The target is a DUF6504 domain-containing protein from Sulfobacillus.

Target sequence: MKLLTAVWVSGQVPQKFFWNQRMIAIRRIIDYWRDIGEWWLDEPELWFWRVEGSDRGVYELAWNPEKNQWWLYHVYD

Starting nanobody, numbered sequentially rather than by an antibody scheme: DVQLVESGGGLVQPGGSLRLSCAASESHVFEYDAAWYRQGPGEQRELVAVILNKGFAFYADSVKGRFTISRDNAKNMVYLLMSNLRPEDTAVYYCNRLFDNPWGQGTQVTVSS

All structures and binding effects described here were computed, not measured.

## Round 1: Positions 56 and 99

Phe56→Tyr in the binder's CDR2 and Phe99→Tyr in CDR3 left predicted binding about level. Either ring at 56 rested against target Tyr32. Tyr99 kept phenylalanine's contacts with target Gln15, Ile26, Arg27 and Ile29, adding Arg28 and a hydrogen bond to the Pro14 backbone. The extra contacts brought no clear benefit, so the starting design remained the parent.

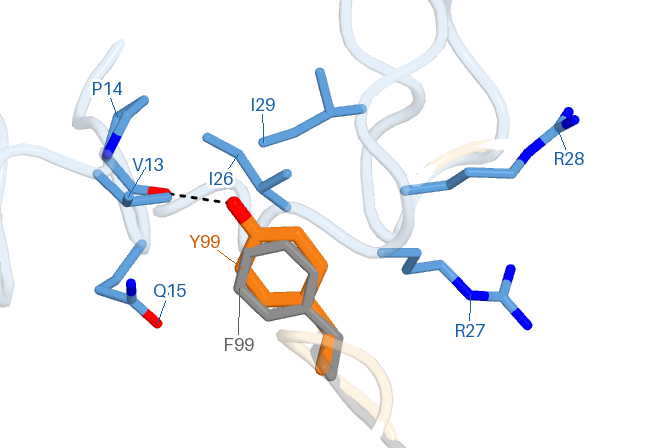
Phe99→Tyr near target Pro14 and Arg28, with the old side chain gray, the new one orange and target residues blue. These views use one predicted model apiece and draw its polar contacts as dashes; the discussion ignores those that don't recur across predictions.

## Round 2: Positions 32 and 58

Tyr32→Asn in CDR1 and Phe58→Leu in CDR2 were predicted to leave the nanobody better able to bind. Binder Tyr32 had no stable partner, whereas the smaller asparagine hydrogen-bonded to the backbone of target Ile29. Leu58 retained target Gln12, Tyr32 and Trp49 but gave up Trp47. The new bond may explain the gain, though neither substitution was tested alone. Both were carried forward.

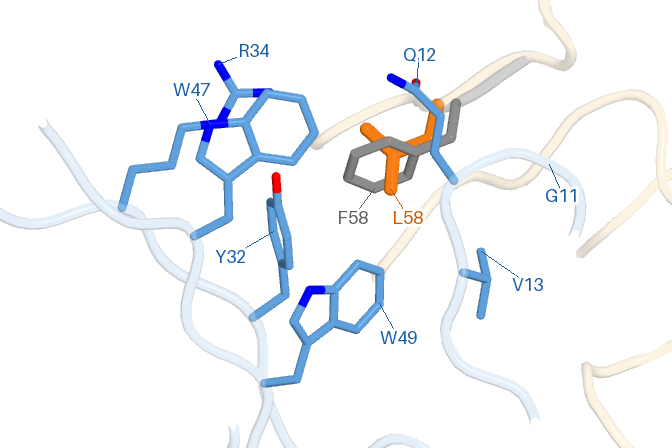
Phe58→Leu beside target Gln12, Tyr32, Trp47 and Trp49.

## Round 3: Positions 32 and 53

The variant with Asn32→Thr and Asn53→Tyr was predicted to bind worse and was dropped. Thr32 lost the bond to target Ile29, perhaps because threonine's polar group has less reach. In CDR2, Asn53 had only grazed target Ile30, Asp31 and Tyr32, and the bulkier tyrosine found no lasting contact.

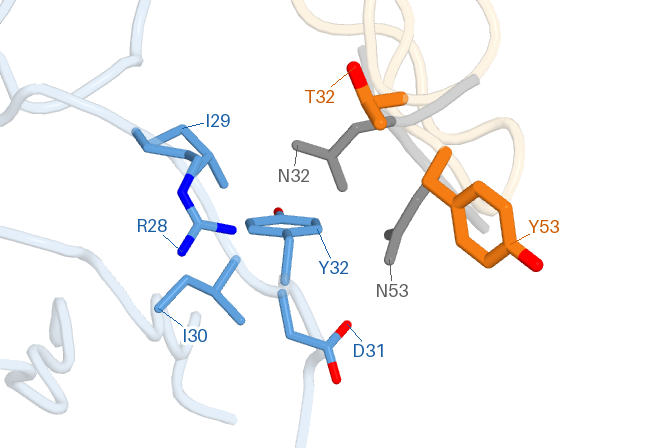
Asn53→Tyr and Asn32→Thr along target Arg28 to Tyr32.

## Round 4: Position 54

With Lys54→Arg in CDR2, the binder's modelled hold on the target was stronger. Lysine had formed a salt bridge with target Asp31. Arginine kept it, hydrogen-bonded to the backbone of target Tyr32 and lay against Trp33. Its broad, flat guanidinium group offers several hydrogen-bond donors, which probably let it serve these neighbors at once. This variant became the parent.

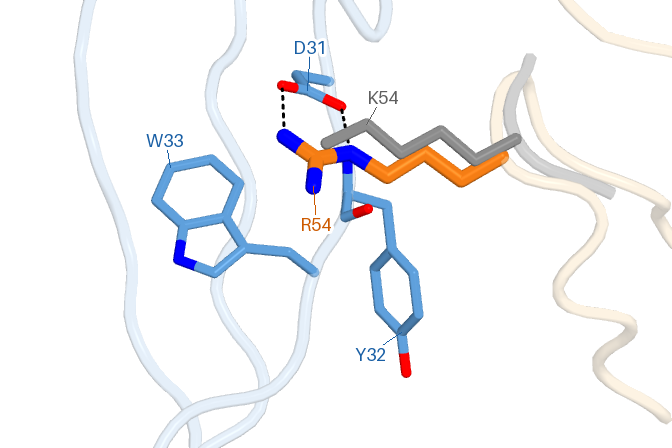
Lys54→Arg with target Asp31, Tyr32 and Trp33.

## Round 5: Positions 50 and 54

For Val50→Met with Arg54→Phe, both in CDR2, the computed binding verdict was strongly unfavorable, and the parent stayed. The variant could not be placed reliably on the target. Val50 had only brushed target Val13, while Arg54 had made a salt bridge and a hydrogen bond that phenylalanine cannot supply. Their loss is a plausible cause, though the longer methionine may also have hurt.

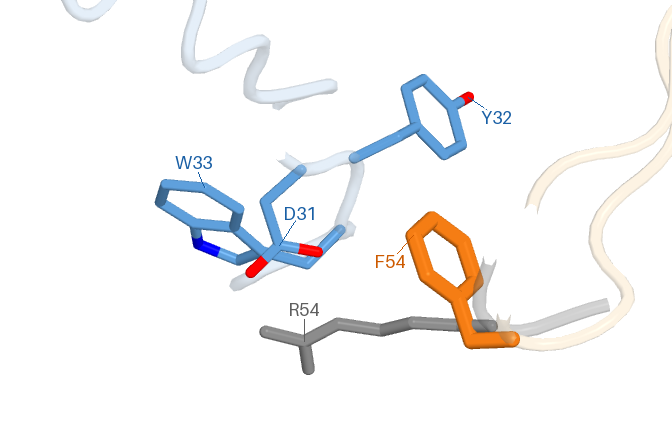
Arg54→Phe laid onto the parent's pose, beside target Asp31, Tyr32 and Trp33.

## Round 6: Positions 53 and 98

Asn53→Arg with Leu98→Ile moved predicted binding downward, and neither was kept. In this parent, Asn53 hydrogen-bonded to target Asp31; arginine hardly reached that residue despite its complementary charge. Ile98 in CDR3 sat more closely against target Ile29, but binder Phe99 lost target Val13. The closer packing apparently did not repay the losses.

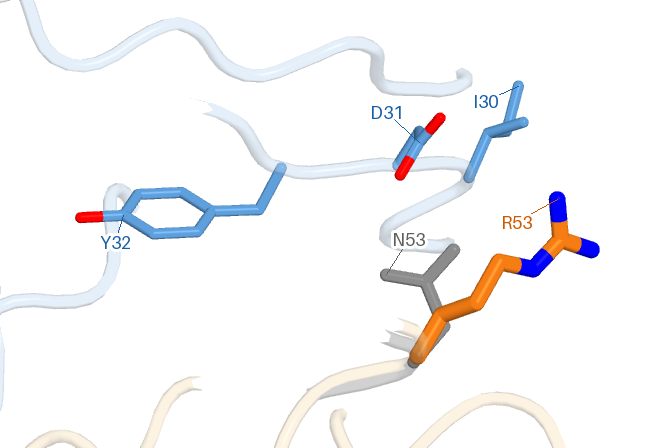
Asn53→Arg near target Ile30, Asp31 and Tyr32.

## Round 7: Position 99

Phe99→Met was predicted to leave the nanobody far less able to bind, and was discarded. Phenylalanine had touched target Val13, Gln15, Ile26, Arg27 and Ile29, whereas methionine gave no dependable bound structure. As the only substitution, it suggests that this patch favors a broad, rigid ring over a flexible hydrophobic chain.

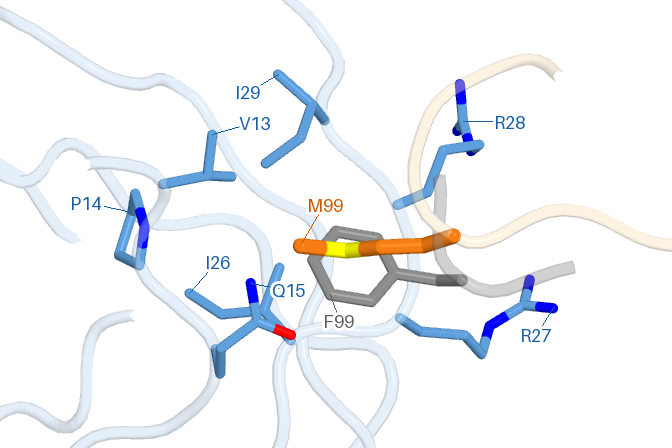
Phe99→Met among target Val13, Gln15, Ile26, Arg27 and Ile29.

## Round 8: Positions 52 and 58

The variant carrying Leu52→Ile and Leu58→Thr was expected to bind far worse, so the parent stood. Both CDR2 leucines had leaned on target Tyr32 and Trp49, and their replacements could not be located with confidence. Isoleucine and threonine branch close to the backbone and may fit that aromatic surface poorly, with threonine also offering less hydrophobic area.

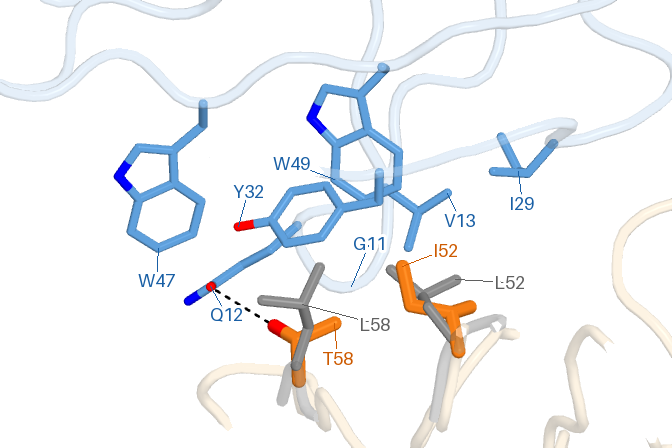
Leu58→Thr and Leu52→Ile by target Tyr32, Trp47 and Trp49.

## Round 9: Position 59

With Tyr59→Trp in CDR2, the predicted hold was essentially unchanged. Tyr59 had skimmed target Gly11 and Gln12 in this parent, and Trp59 made a backbone hydrogen bond to Gln12. Such a bond needs no particular side chain, which may be why the larger ring added little. Tyrosine was retained.

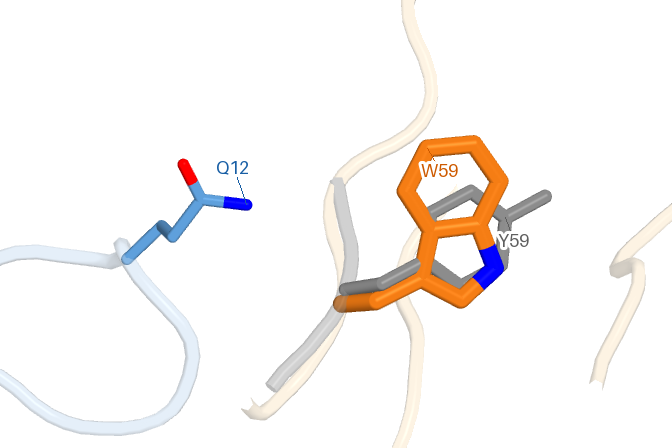
Tyr59→Trp next to target Gln12.

## Round 10: Positions 54 and 99

For Arg54→Phe with Phe99→Trp, the predicted verdict was very unfavorable, and both were rejected. No trustworthy complex emerged. Phenylalanine again removed the charge that paired with target Asp31, and tryptophan may have been too large for the patch around target Ile26. Since Arg54→Phe had already featured in a large drop, tryptophan's own effect remained unknown.

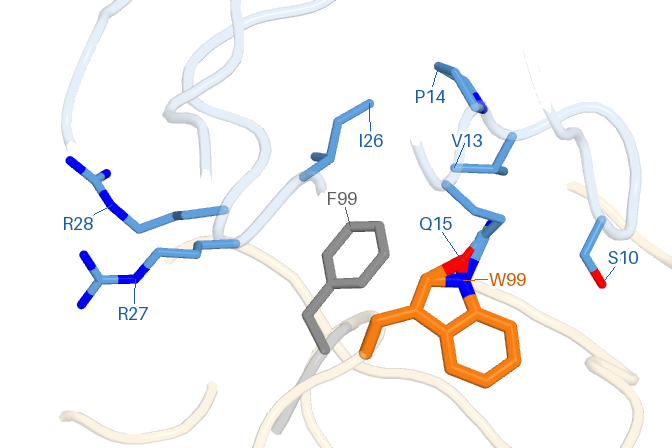
Phe99→Trp near target Val13, Gln15, Ile26 and Arg27.

## Round 11: Positions 52 and 56

Leu52→Ile with Phe56→Ile sent predicted binding sharply downward, leaving the parent in place. Ile52 still met target Tyr32 and Trp49. Ile56 kept target Tyr32 but no longer reached Arg34, and binder Phe99 lost target Val13. An aromatic face can pair well with arginine, but these modest contact changes do not fully explain so large a drop.

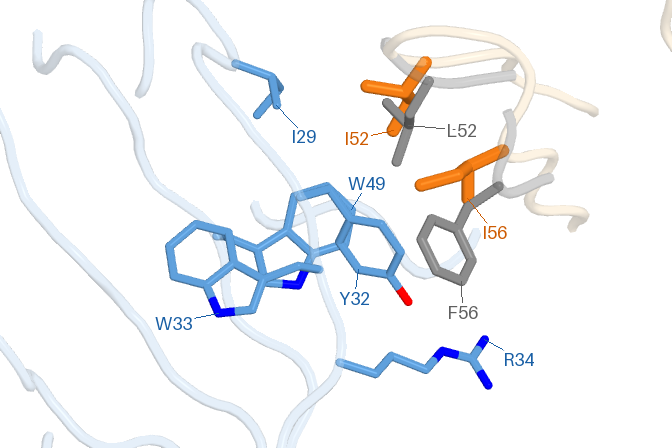
Leu52→Ile and Phe56→Ile against target Tyr32, Arg34 and Trp49.

## Round 12: Positions 54 and 58

Arg54→Val and Leu58→His were expected to leave the binder much less able to bind, and were not kept. The bound arrangement was too uncertain to interpret. Short, uncharged valine cannot reproduce the salt bridge to target Asp31, and polar histidine may suit target Tyr32 and Trp49 less than leucine or phenylalanine did.

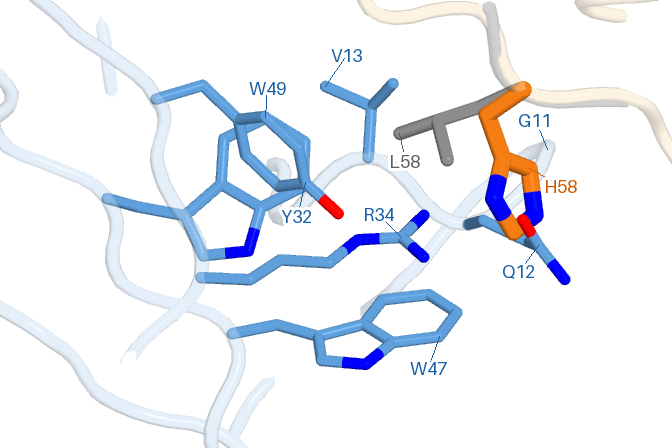
Leu58→His superimposed on the parent's pose, near target Gln12, Tyr32 and Trp49.

## Round 13: Positions 32 and 52

The variant with Asn32→Thr and Leu52→Thr was computed to bind far worse and was set aside. It had no convincing placement on the target. Plausibly, Thr32 again forfeited the bond to the target Ile29 backbone, while Thr52 was too short and polar to cover target Tyr32 and Trp49.

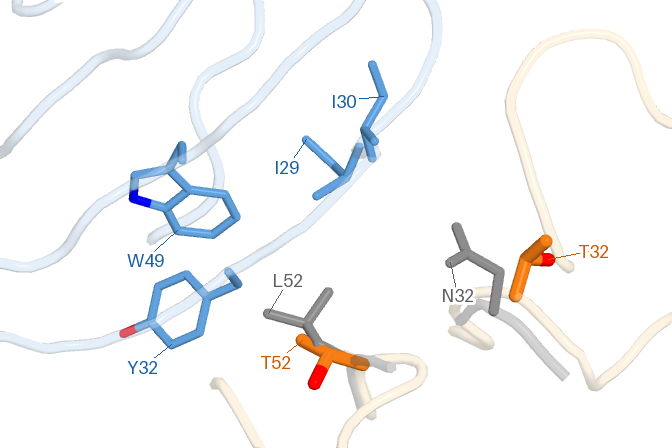
Leu52→Thr and Asn32→Thr laid onto the parent's pose, with target Ile29, Ile30, Tyr32 and Trp49.

## Round 14: Positions 56 and 99

With Phe56→Tyr and Phe99→Tyr, the pair from round 1, the modelled hold was stronger, and this variant became the parent. Tyr56 preserved the contacts with target Tyr32 and Arg34. Tyr99 kept its ring packing and again added target Arg28 and a bond to the Pro14 backbone, which its hydroxyl made possible. Binder Tyr59 gained a backbone bond to target Gln12, and binder Leu98 settled against target Ile29, although binder Leu47 and Leu58 lost target Gly11 and Tyr32, respectively.

The different outcome suggests that the pair's benefit depended on one or more of the substitutions adopted since round 1: Asn32, Arg54 and Leu58. Neither tyrosine was tested alone.

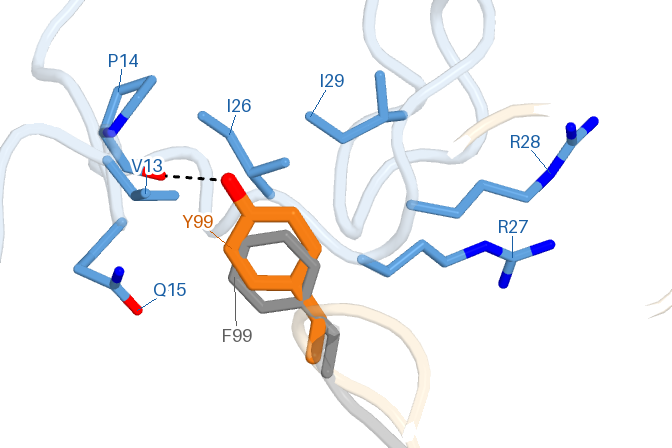
Phe99→Tyr among target Val13 to Gln15 and Ile26 to Ile29.

## Round 15: Positions 32 and 52

For Asn32→Val with Leu52→Tyr, the computed verdict was unfavorable, and the parent stayed. Asn32 now bonded to the backbone of target Ile30, whereas valine offered only nonpolar contact with Ile29 and Ile30. Tyr52 touched target Ile29 and Tyr32 and hydrogen-bonded to Trp49, but binder Leu58 lost that tryptophan. Either the missing backbone bond or the disturbed packing could have outweighed the gains.

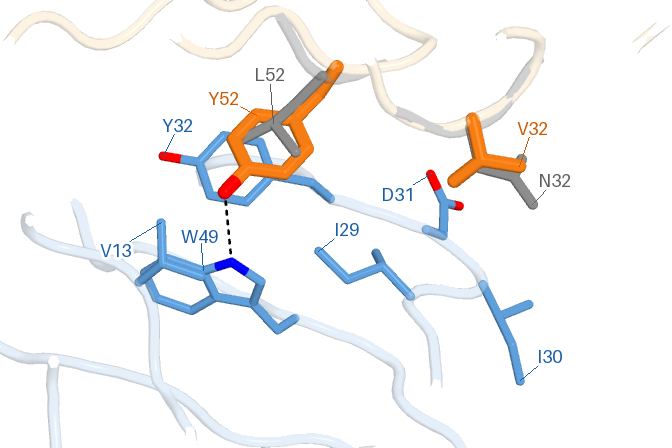
Leu52→Tyr and Asn32→Val near target Ile29, Ile30, Tyr32 and Trp49.

## Round 16: Positions 33 and 58

Asp33→Asn in CDR1 with Leu58→Ile pushed predicted binding steeply downward, and both were dropped. Asn33 turned a marginal contact with target Ile29 into a bond to its backbone. Leu58 had rested on target Trp47 and Trp49; isoleucine exchanged Trp47 for Gln12 and Tyr32. Binder Leu98 and Tyr99 both lost target Val13, hinting at a shifted CDR3, but the contacts leave the size of the drop unexplained.

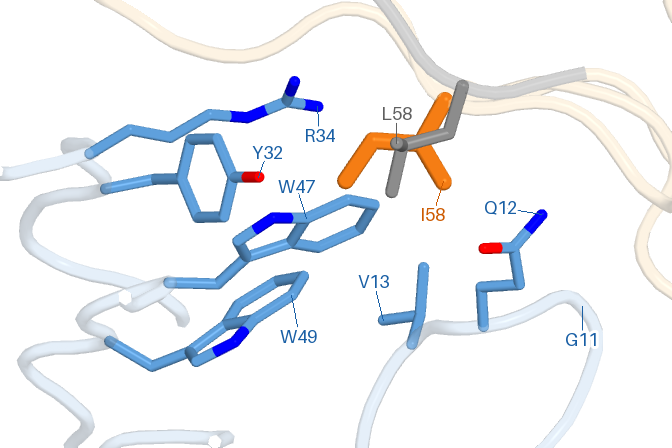
Leu58→Ile beside target Gln12, Tyr32, Trp47 and Trp49.

## Round 17: Position 32

Asn32→Gly was predicted to leave the nanobody less able to bind, so asparagine stayed. Removing the side chain cost both the hydrogen bond and the packing at target Ile30. Binder Leu98 and Tyr99 also lost target Ile29 and Val13, respectively. This lone substitution suggests that Asn32 contributed directly and may have helped seat CDR3.

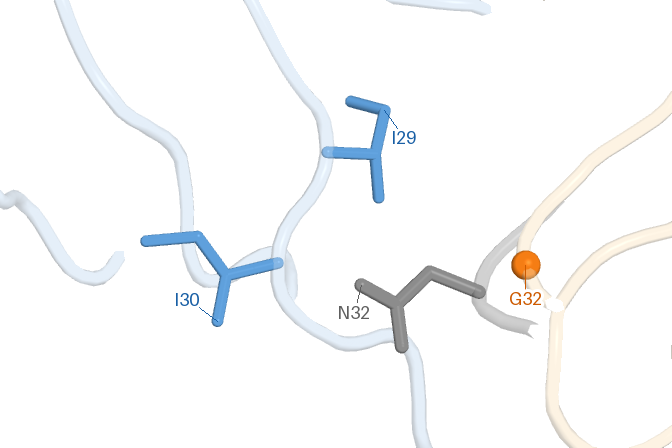
Asn32→Gly next to target Ile29 and Ile30.

## Round 18: Positions 50 and 99

The variant with Val50→Tyr and Tyr99→Pro was predicted to bind far worse and was rejected. No reliable binding mode was found. Proline lacks the aromatic ring and hydroxyl that had engaged the patch around target Pro14 and Ile26, and it constrains the backbone. Tyr50 may also have crowded target Val13.

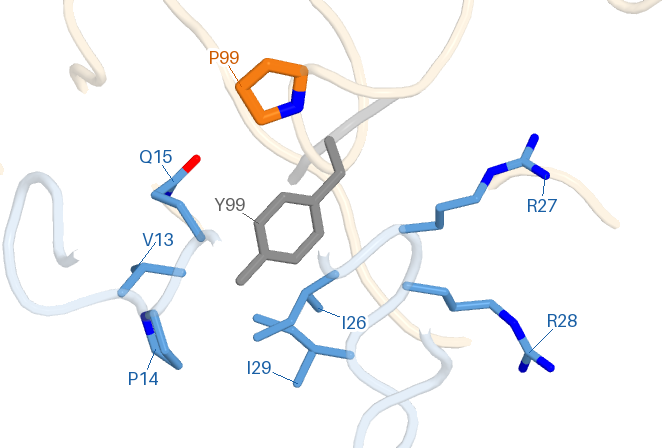
Tyr99→Pro facing target Val13 to Gln15 and Ile26 to Ile29.

## What the predictions favor

The best design came from round 14 and carried Tyr32→Asn, Lys54→Arg, Phe56→Tyr, Phe58→Leu and Phe99→Tyr. It was predicted to bind far better than the start, with moderate confidence in the modelled interface.

Final sequence: DVQLVESGGGLVQPGGSLRLSCAASESHVFENDAAWYRQGPGEQRELVAVILNRGYALYADSVKGRFTISRDNAKNMVYLLMSNLRPEDTAVYYCNRLYDNPWGQGTQVTVSS

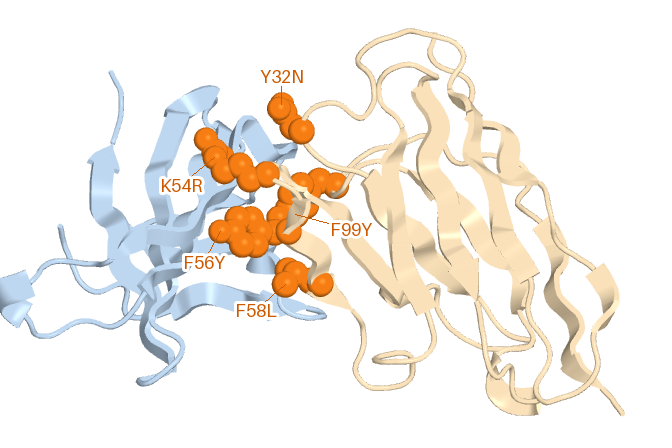
The final complex, with the target pale blue, the binder pale orange and side chains that differ from the start as orange spheres.

The predictions favor a binder that combines hydrophobic packing with hydrogen bonds to the target's backbone. On the polar side, they prefer arginine at binder position 54 for target Asp31, Tyr32 and Trp33, and asparagine at 32 for the target backbone at Ile29 or Ile30, with Asn53 also meeting target Asp31. For packing, they favor leucines at 52 and 58 against target Tyr32, Trp47 and Trp49, and aromatic rings at 56 and 99, best as a tyrosine pair in the final background. The ring at 56 covers target Tyr32 and Arg34, while that at 99 spans target Val13 to Gln15 and Ile26 to Ile29.

The clearest things to avoid are methionine at 99 and glycine at 32, each tested alone. Uncharged hydrophobic residues at 54, beta-branched ones at 52, 56 or 58, and larger ones at 50 or 53 also look unfavorable, though that evidence came only from paired substitutions.